Engineer: The target is sporulation initiation phosphotransferase F from Verrucomicrobiota: MPRPLILTIDDSKALRLFIAKALANFQCDTDEASNGFNAFFAIERARPDLILLDVLMPVMEGWETLRRLKAAPELADIPVIMLTSPADRPLIAELLTMGAAGTVMKPFNEAALLEAIKPVLKLKPAKR

The starting minibinder is: GLTPEERARIAEQIRRIFENAMRKAGVTGEEARRHIEELERNVRAITDRQLLHLQSLFIRFFG

Folding the sequences together gives this model.
């Protein structure tokens, strides 16, 4: 069975590593990008089944990235979960209206991340 | 497919779009260099068809 691919777009290497480590407990592949512009290269190289997208990034903000993803018909079907901070709270309703599939508030632990993913993408535990 | 010269021209166009976006966002110096290095790795990692599709997307996104 094909393994789902999850792309994390966040300028924090530490957070990307945390997410990758949490997802290593499941039968999925992961990819990453440090900004919204380079994320499109990752998407083109291998279309993800789910995108985890940070709201605040310096080069192309997550809001802009979400808008562009949903405006491109070939990419609009990819579910996007926004990684938000408390400062982003006023934007959450707007992000959902723009087509985000969900949000998860930083800081989050593994359980909170998986609960945010669960409604959007089915993940099978890694075999032991 | 693309000749090496054609591929280089497309990659340079995309690079200029990215540099302009970084400039508008105030990203300069070592941080900008790291982003350019990531971009260059990404360009090398995709096919000619993929690069052409990204060129069209970025033109649409940034004019």
């Amino acid at each position: 069975m094909p393994r789902p691919l999850i792309l994390t777009i966040d300028d924090s290497k530490a957070l990307r590593l945390f997410i990758a480590k949490a997802l290593a407990n499941f039968q999925c592949d992961t990819d990453e990008a440090s900004n919204g512009f380079n994320a499109f290269f990752a998407i083109e190289r291998a279309r993800p089944d789910l995108i985890l997208l940070d709201v605040l990034m310096p080069v192309m903000e997550g809001w802009e990235t979400l808008r562009r993803l949903k405006a491109a018909p070939e990419l609009a079907d990819i579910p996007v979960i926004m990684l938000t901070s408390p400062a982003d709270r006023p934007l959450i309703a707007e992000l959902l209206t723009m087509g985000a599939a969900g949000t998860v508030m930083k800081p989050f632990n593994e359980a909170a991340l998986l609960e945010a993913i669960k409604p959007v993408l089915k993940l099978k535990p890694a075999k032991r | 497919g693309l000749t090496p010269e054609e591929r280089a021209r497309i990659a340079e166009q995309i690079r200029r779009i990215f540099e302009n976006a970084m400039r508008k966002a105030g990203v300069t110096g070592e941080e900008a260099r790291r982003h350019i290095e990531e971009l260059e790795r990404n360009v090398r990692a995709i096919t000619d068809r993929q690069l052409l599709h990204l060129q069209s997307l970025f033109i649409r996104f940034f004019g």

Analyst: All structures and outcomes here are computed predictions, and none is confirmed by experiment.

Engineer: The first trial is F62M, near the end of the binder's third helix. What happens?

Analyst: The modelled interface deteriorates. Binder Phe62 rests against target Phe37 and Met60, whereas methionine finds no lasting contact. A flexible chain seems a poor substitute for the broad ring on this nonpolar patch. The starting design remains the running best.

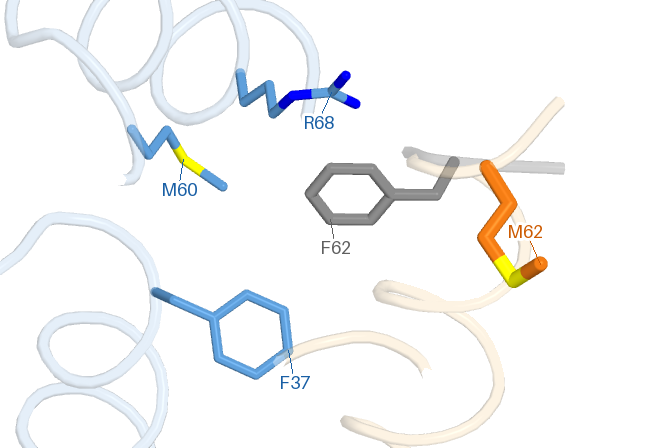
F62M is shown with target Phe37, Met60 and Arg68, with the old side chain in gray, the new one in orange and the target's residues in blue. Each close-up shows one of several predicted models, with close polar atoms joined by dashes; the text goes by what most predictions agree on, which may be fewer bonds.

Engineer: What about Q50L, early in the same helix?

Analyst: Computed binding goes down sharply, so glutamine stays. Binder Gln50 lies against target Glu44 and hydrogen-bonds to its backbone. Leucine's side chain cannot make that bond, which may matter, but its placement is too uncertain to describe new contacts.

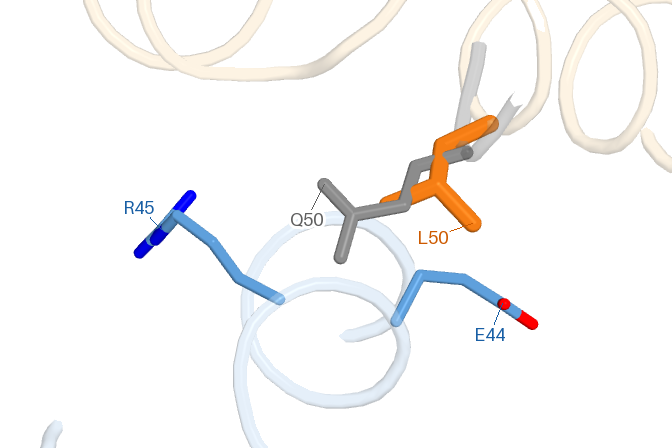
Q50L appears beside target Glu44 and Arg45.

Engineer: How does L39F fare in the second helix?

Analyst: The modelled interface is about as good as before. Binder Leu39 touches target Phe37 and Phe41, while phenylalanine touches only Phe41. The added ring brings no evident advantage and is not kept.

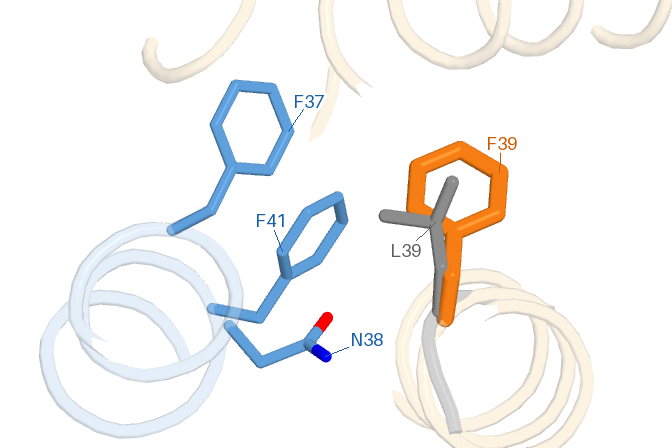
L39F is drawn with target Phe37, Asn38 and Phe41.

Engineer: And F18W, a larger ring in the first helix?

Analyst: Computed binding holds about level. Either ring meets target Asn35, Phe37 and Val59. Elsewhere, binder Phe61 and Phe62 gain packing, but binder Leu39 leaves target Phe37 and the backbone hydrogen bond from binder Phe61 to target Arg68 disappears. These shifts may offset each other. The binder keeps Phe18.

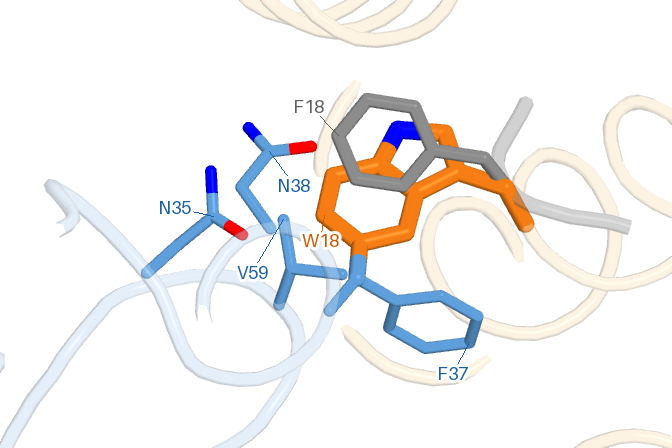
F18W is shown among target Asn35, Phe37, Asn38 and Val59.

Engineer: What does V43M do in the second helix?

Analyst: It is computed to be roughly neutral, and valine stays. Binder Val43 already reaches target Phe41, and the longer methionine finds no additional partner.

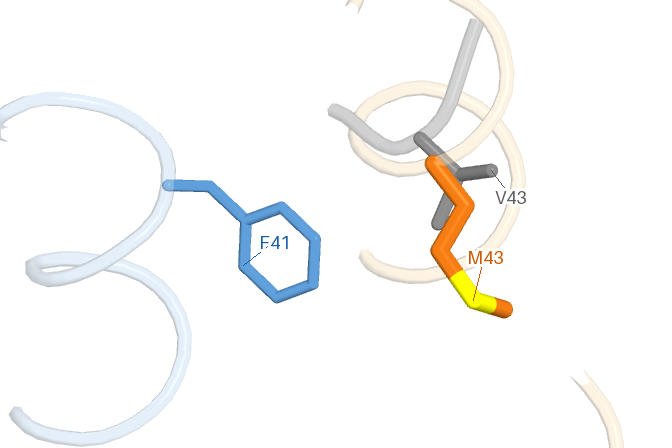
V43M appears next to target Phe41.

Engineer: What comes of I46V, in the loop between the second and third helices?

Analyst: The modelled interface improves. Binder Ile46 contacts target Phe41 and Arg45, while valine, one carbon smaller, keeps only Arg45. Farther away, binder Phe62 gains contact with target Arg68. The smaller residue may let the binder settle differently, though the contacts do not establish that. I46V joins the running best.

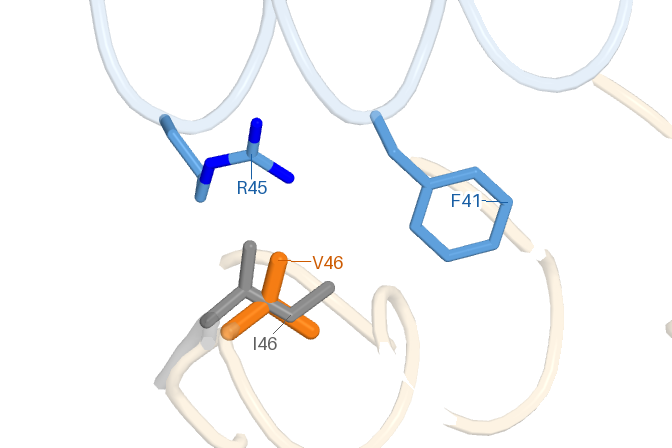
I46V is drawn with target Phe41 and Arg45.

Engineer: On that background, what is the effect of F61Y in the third helix?

Analyst: Computed binding goes down, and the mutation is dropped. Binder Phe61 sits against target Phe40 and Arg68. Tyrosine preserves the backbone hydrogen bond to Arg68 but packs against target Ala71 and Ala72 instead. Target Glu74 also loses its salt bridge with binder Arg60 and its packing with binder His53. The added hydroxyl may steer the ring away from its nonpolar seat.

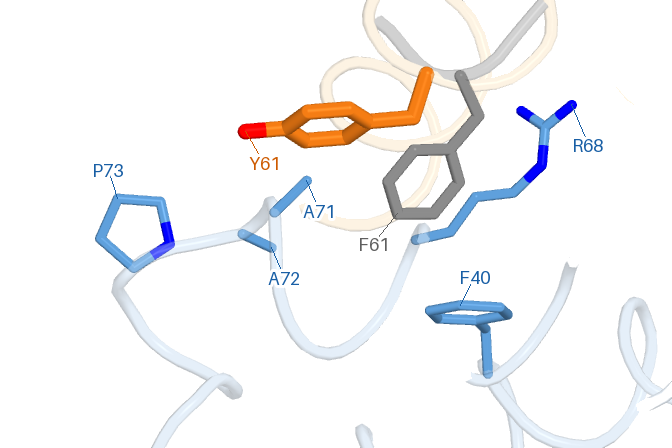
F61Y is shown with target Phe40, Arg68, Ala71, Ala72 and Pro73.

Engineer: H53R puts a positive charge on the third helix. How does it compare?

Analyst: There is little change in computed binding. Binder His53 touches and hydrogen-bonds to both target Glu44 and Glu74. Arginine engages only Glu44, forming a salt bridge, while binder Leu57 picks up target Phe40. It looks like an even trade, and histidine remains.

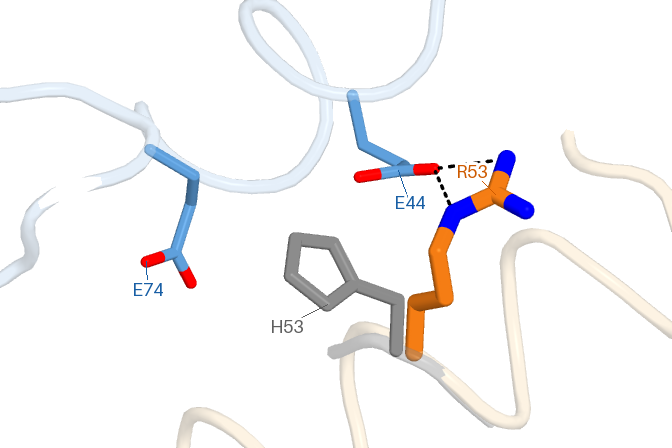
H53R appears with target Glu44 and Glu74.

Engineer: Back at binder position 61, what about F61E?

Analyst: That mutation is computed to be unfavorable and is set aside. Glutamate retains the backbone hydrogen bond to target Arg68 but loses the ring's packing against target Phe40 and Arg68. Gains elsewhere, including binder Leu57 on target Phe40, do not make up for it. As with tyrosine, lost nonpolar contact at this position is a plausible cause.

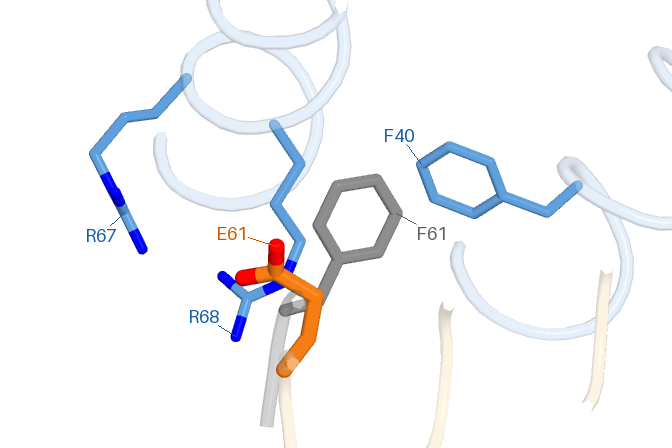
F61E is drawn alongside target Phe40, Arg67 and Arg68.

Engineer: How does A21L turn out in the first helix?

Analyst: Computed binding goes up. Binder Ala21 only grazes target Val59, whereas leucine reaches target Phe37. Binder Ala25 and Val27 also gain contact with target Val59, and binder Phe61 with target Ala72. The larger hydrophobic side chain probably fills space that alanine leaves open. The running best now carries A21L and I46V.

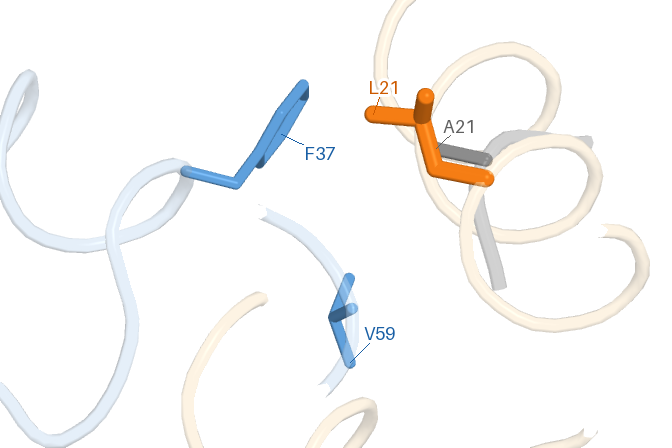
A21L is shown with target Phe37 and Val59.

Engineer: And L54F, in the middle of the third helix?

Analyst: The modelled interface deteriorates badly, so leucine stays. Binder Leu54 nestles against target Phe40, Phe41 and Glu44, and phenylalanine trades Glu44 for target Phe37. Some contacts appear elsewhere, but binder Phe58 loses target Phe41, binder Ala25 loses target Val59, and binder Phe61 loses target Ala72. The bulky ring may disturb a closely fitted core.

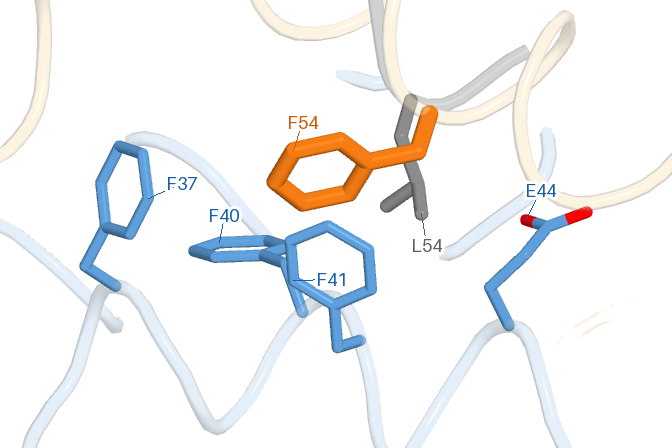
L54F appears among target Phe37, Phe40, Phe41 and Glu44.

Engineer: What does L54D give at the same position?

Analyst: It is computed to be strongly unfavorable and is also dropped. Aspartate still touches target Phe41 and Glu44 but loses Phe40, and binder Val46 parts from target Arg45. The new negative charge sits close to that of target Glu44, so repulsion and lost hydrophobic packing probably both contribute. Together, the two trials suggest that this site needs a nonpolar side chain of moderate size.

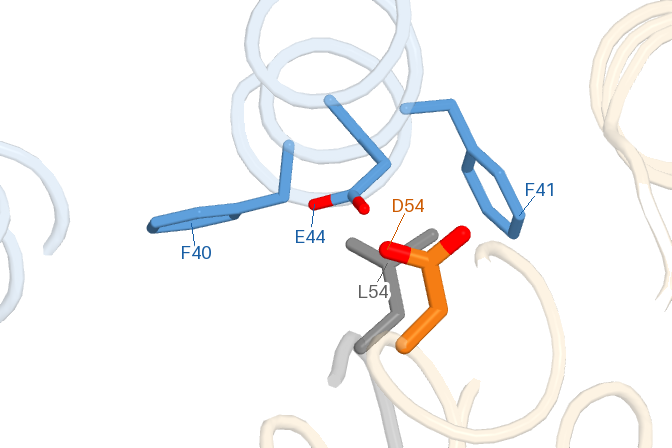
L54D is drawn with target Phe40, Phe41 and Glu44.

Engineer: E38Q removes a charge from the second helix. What follows?

Analyst: Computed binding is essentially unchanged. Binder Glu38 hydrogen-bonds to target Ser34 and leans on target Asn38. Glutamine merely brushes that asparagine, and binder His35 stops packing against target Asn35. These polar contacts appear to contribute little, though the running best keeps its glutamate.

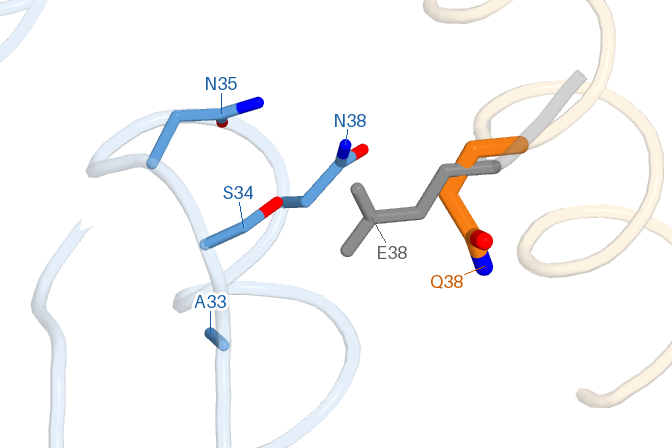
E38Q is shown near target Ala33, Ser34, Asn35 and Asn38.

Engineer: How about F61L in the third helix?

Analyst: The modelled interface comes out about even, so phenylalanine is retained. Leucine preserves the packing against target Phe40 and Arg68 and the backbone hydrogen bond, though it misses target Ala72. Among other shifts, binder Leu57 gains target Phe40 and binder His53 lets go of target Glu74. Set beside tyrosine and glutamate, this suggests that nonpolar packing matters more here than aromaticity.

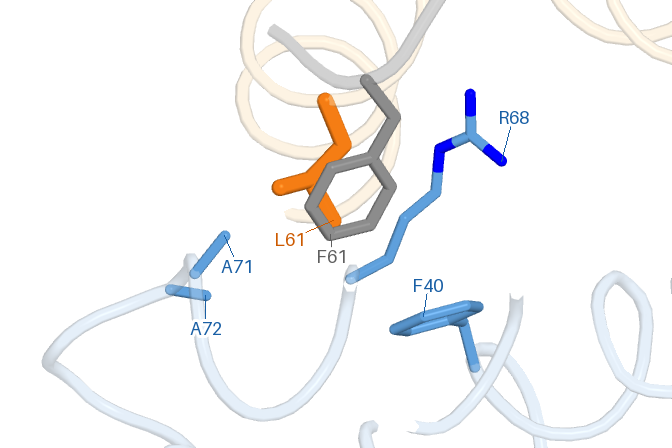
F61L appears with target Phe40, Arg68, Ala71 and Ala72.

Engineer: What happens with F58W, one helical turn earlier?

Analyst: Computed binding goes down steeply, and the binder keeps Phe58. Both rings contact target Phe37, Phe40 and Phe41, but with tryptophan, binder Ala25 loses target Val59 and binder Phe61 loses target Ala72. The same losses accompany L54F, hinting that extra bulk in the center loosens the edges.

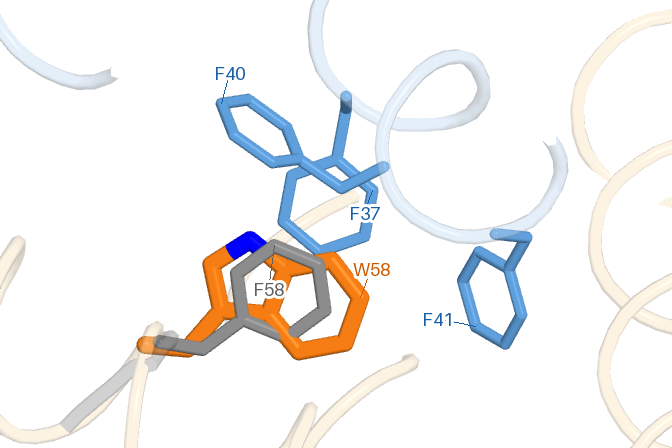
F58W is drawn among target Phe37, Phe40 and Phe41.

Engineer: Returning to binder position 50, what does Q50R do?

Analyst: It is computed to be unfavorable and is not carried forward. Like glutamine, arginine lies against target Glu44 and hydrogen-bonds to its backbone, so the local contacts do not explain the result. Nearby, binder Val46 loses target Arg45, and binder His53 no longer packs against target Glu74. Keeping the hydrogen bond is apparently not enough.

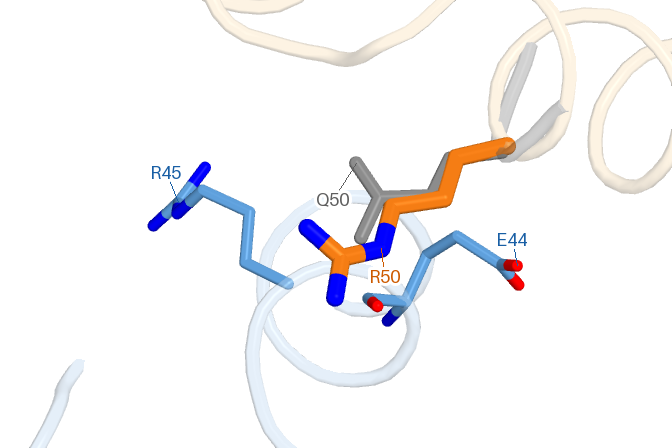
Q50R is shown beside target Glu44 and Arg45.

Engineer: And A25S, in the first helix?

Analyst: Computed binding barely moves. Serine keeps alanine's contact with target Val59 and adds a hydrogen bond to that residue's backbone. The bond may only repay the cost of taking the hydroxyl out of water. Alanine stays.

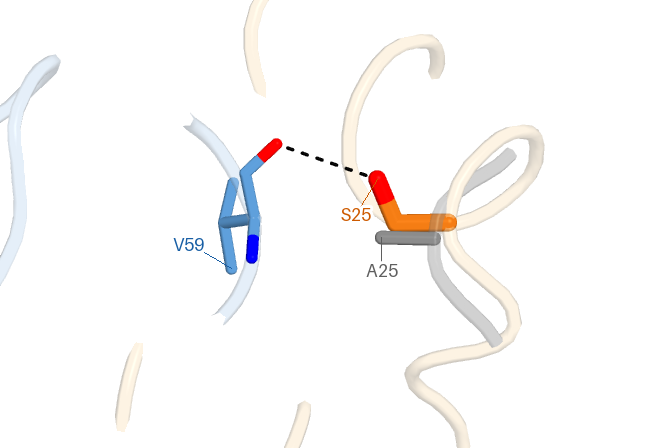
A25S appears next to target Val59.

Engineer: Which design is best overall?

Analyst: The one carrying A21L and I46V. Its computed binding is far better than that of the starting design, and its interface is predicted with confidence. Its sequence is: GLTPEERARIAEQIRRIFENLMRKAGVTGEEARRHIEELERNVRAVTDRQLLHLQSLFIRFFG

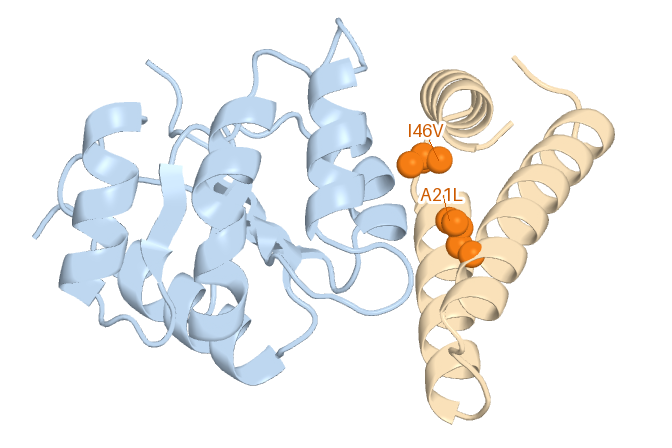
The whole final complex shows the target in pale blue and the binder in pale orange, with the side chains changed by A21L and I46V as orange spheres.

Engineer: What does this target want from a binder?

Analyst: The predictions favor closely fitted nonpolar side chains over target Phe37, Phe40 and Phe41. On the binder's third helix, that means leucine at 54, phenylalanine at 58 and 62, and phenylalanine or leucine at 61. They also favor binder Leu21 reaching target Phe37, and the compact valine at binder loop position 46.

Among polar residues, the clearest preference is for binder Gln50, which hydrogen-bonds to the backbone of target Glu44. Binder position 53 accepts histidine or arginine beside that acidic residue, and binder positions 18, 25, 38, 39 and 43 each tolerate the one alternative tried.

In the binder, the predictions argue against larger rings at 54 and 58, a negative charge at 54, tyrosine or glutamate at 61, methionine at 62, and leucine or arginine at 50. Added bulk is favored where a small residue leaves room, while the already packed center does best with the side chains it has.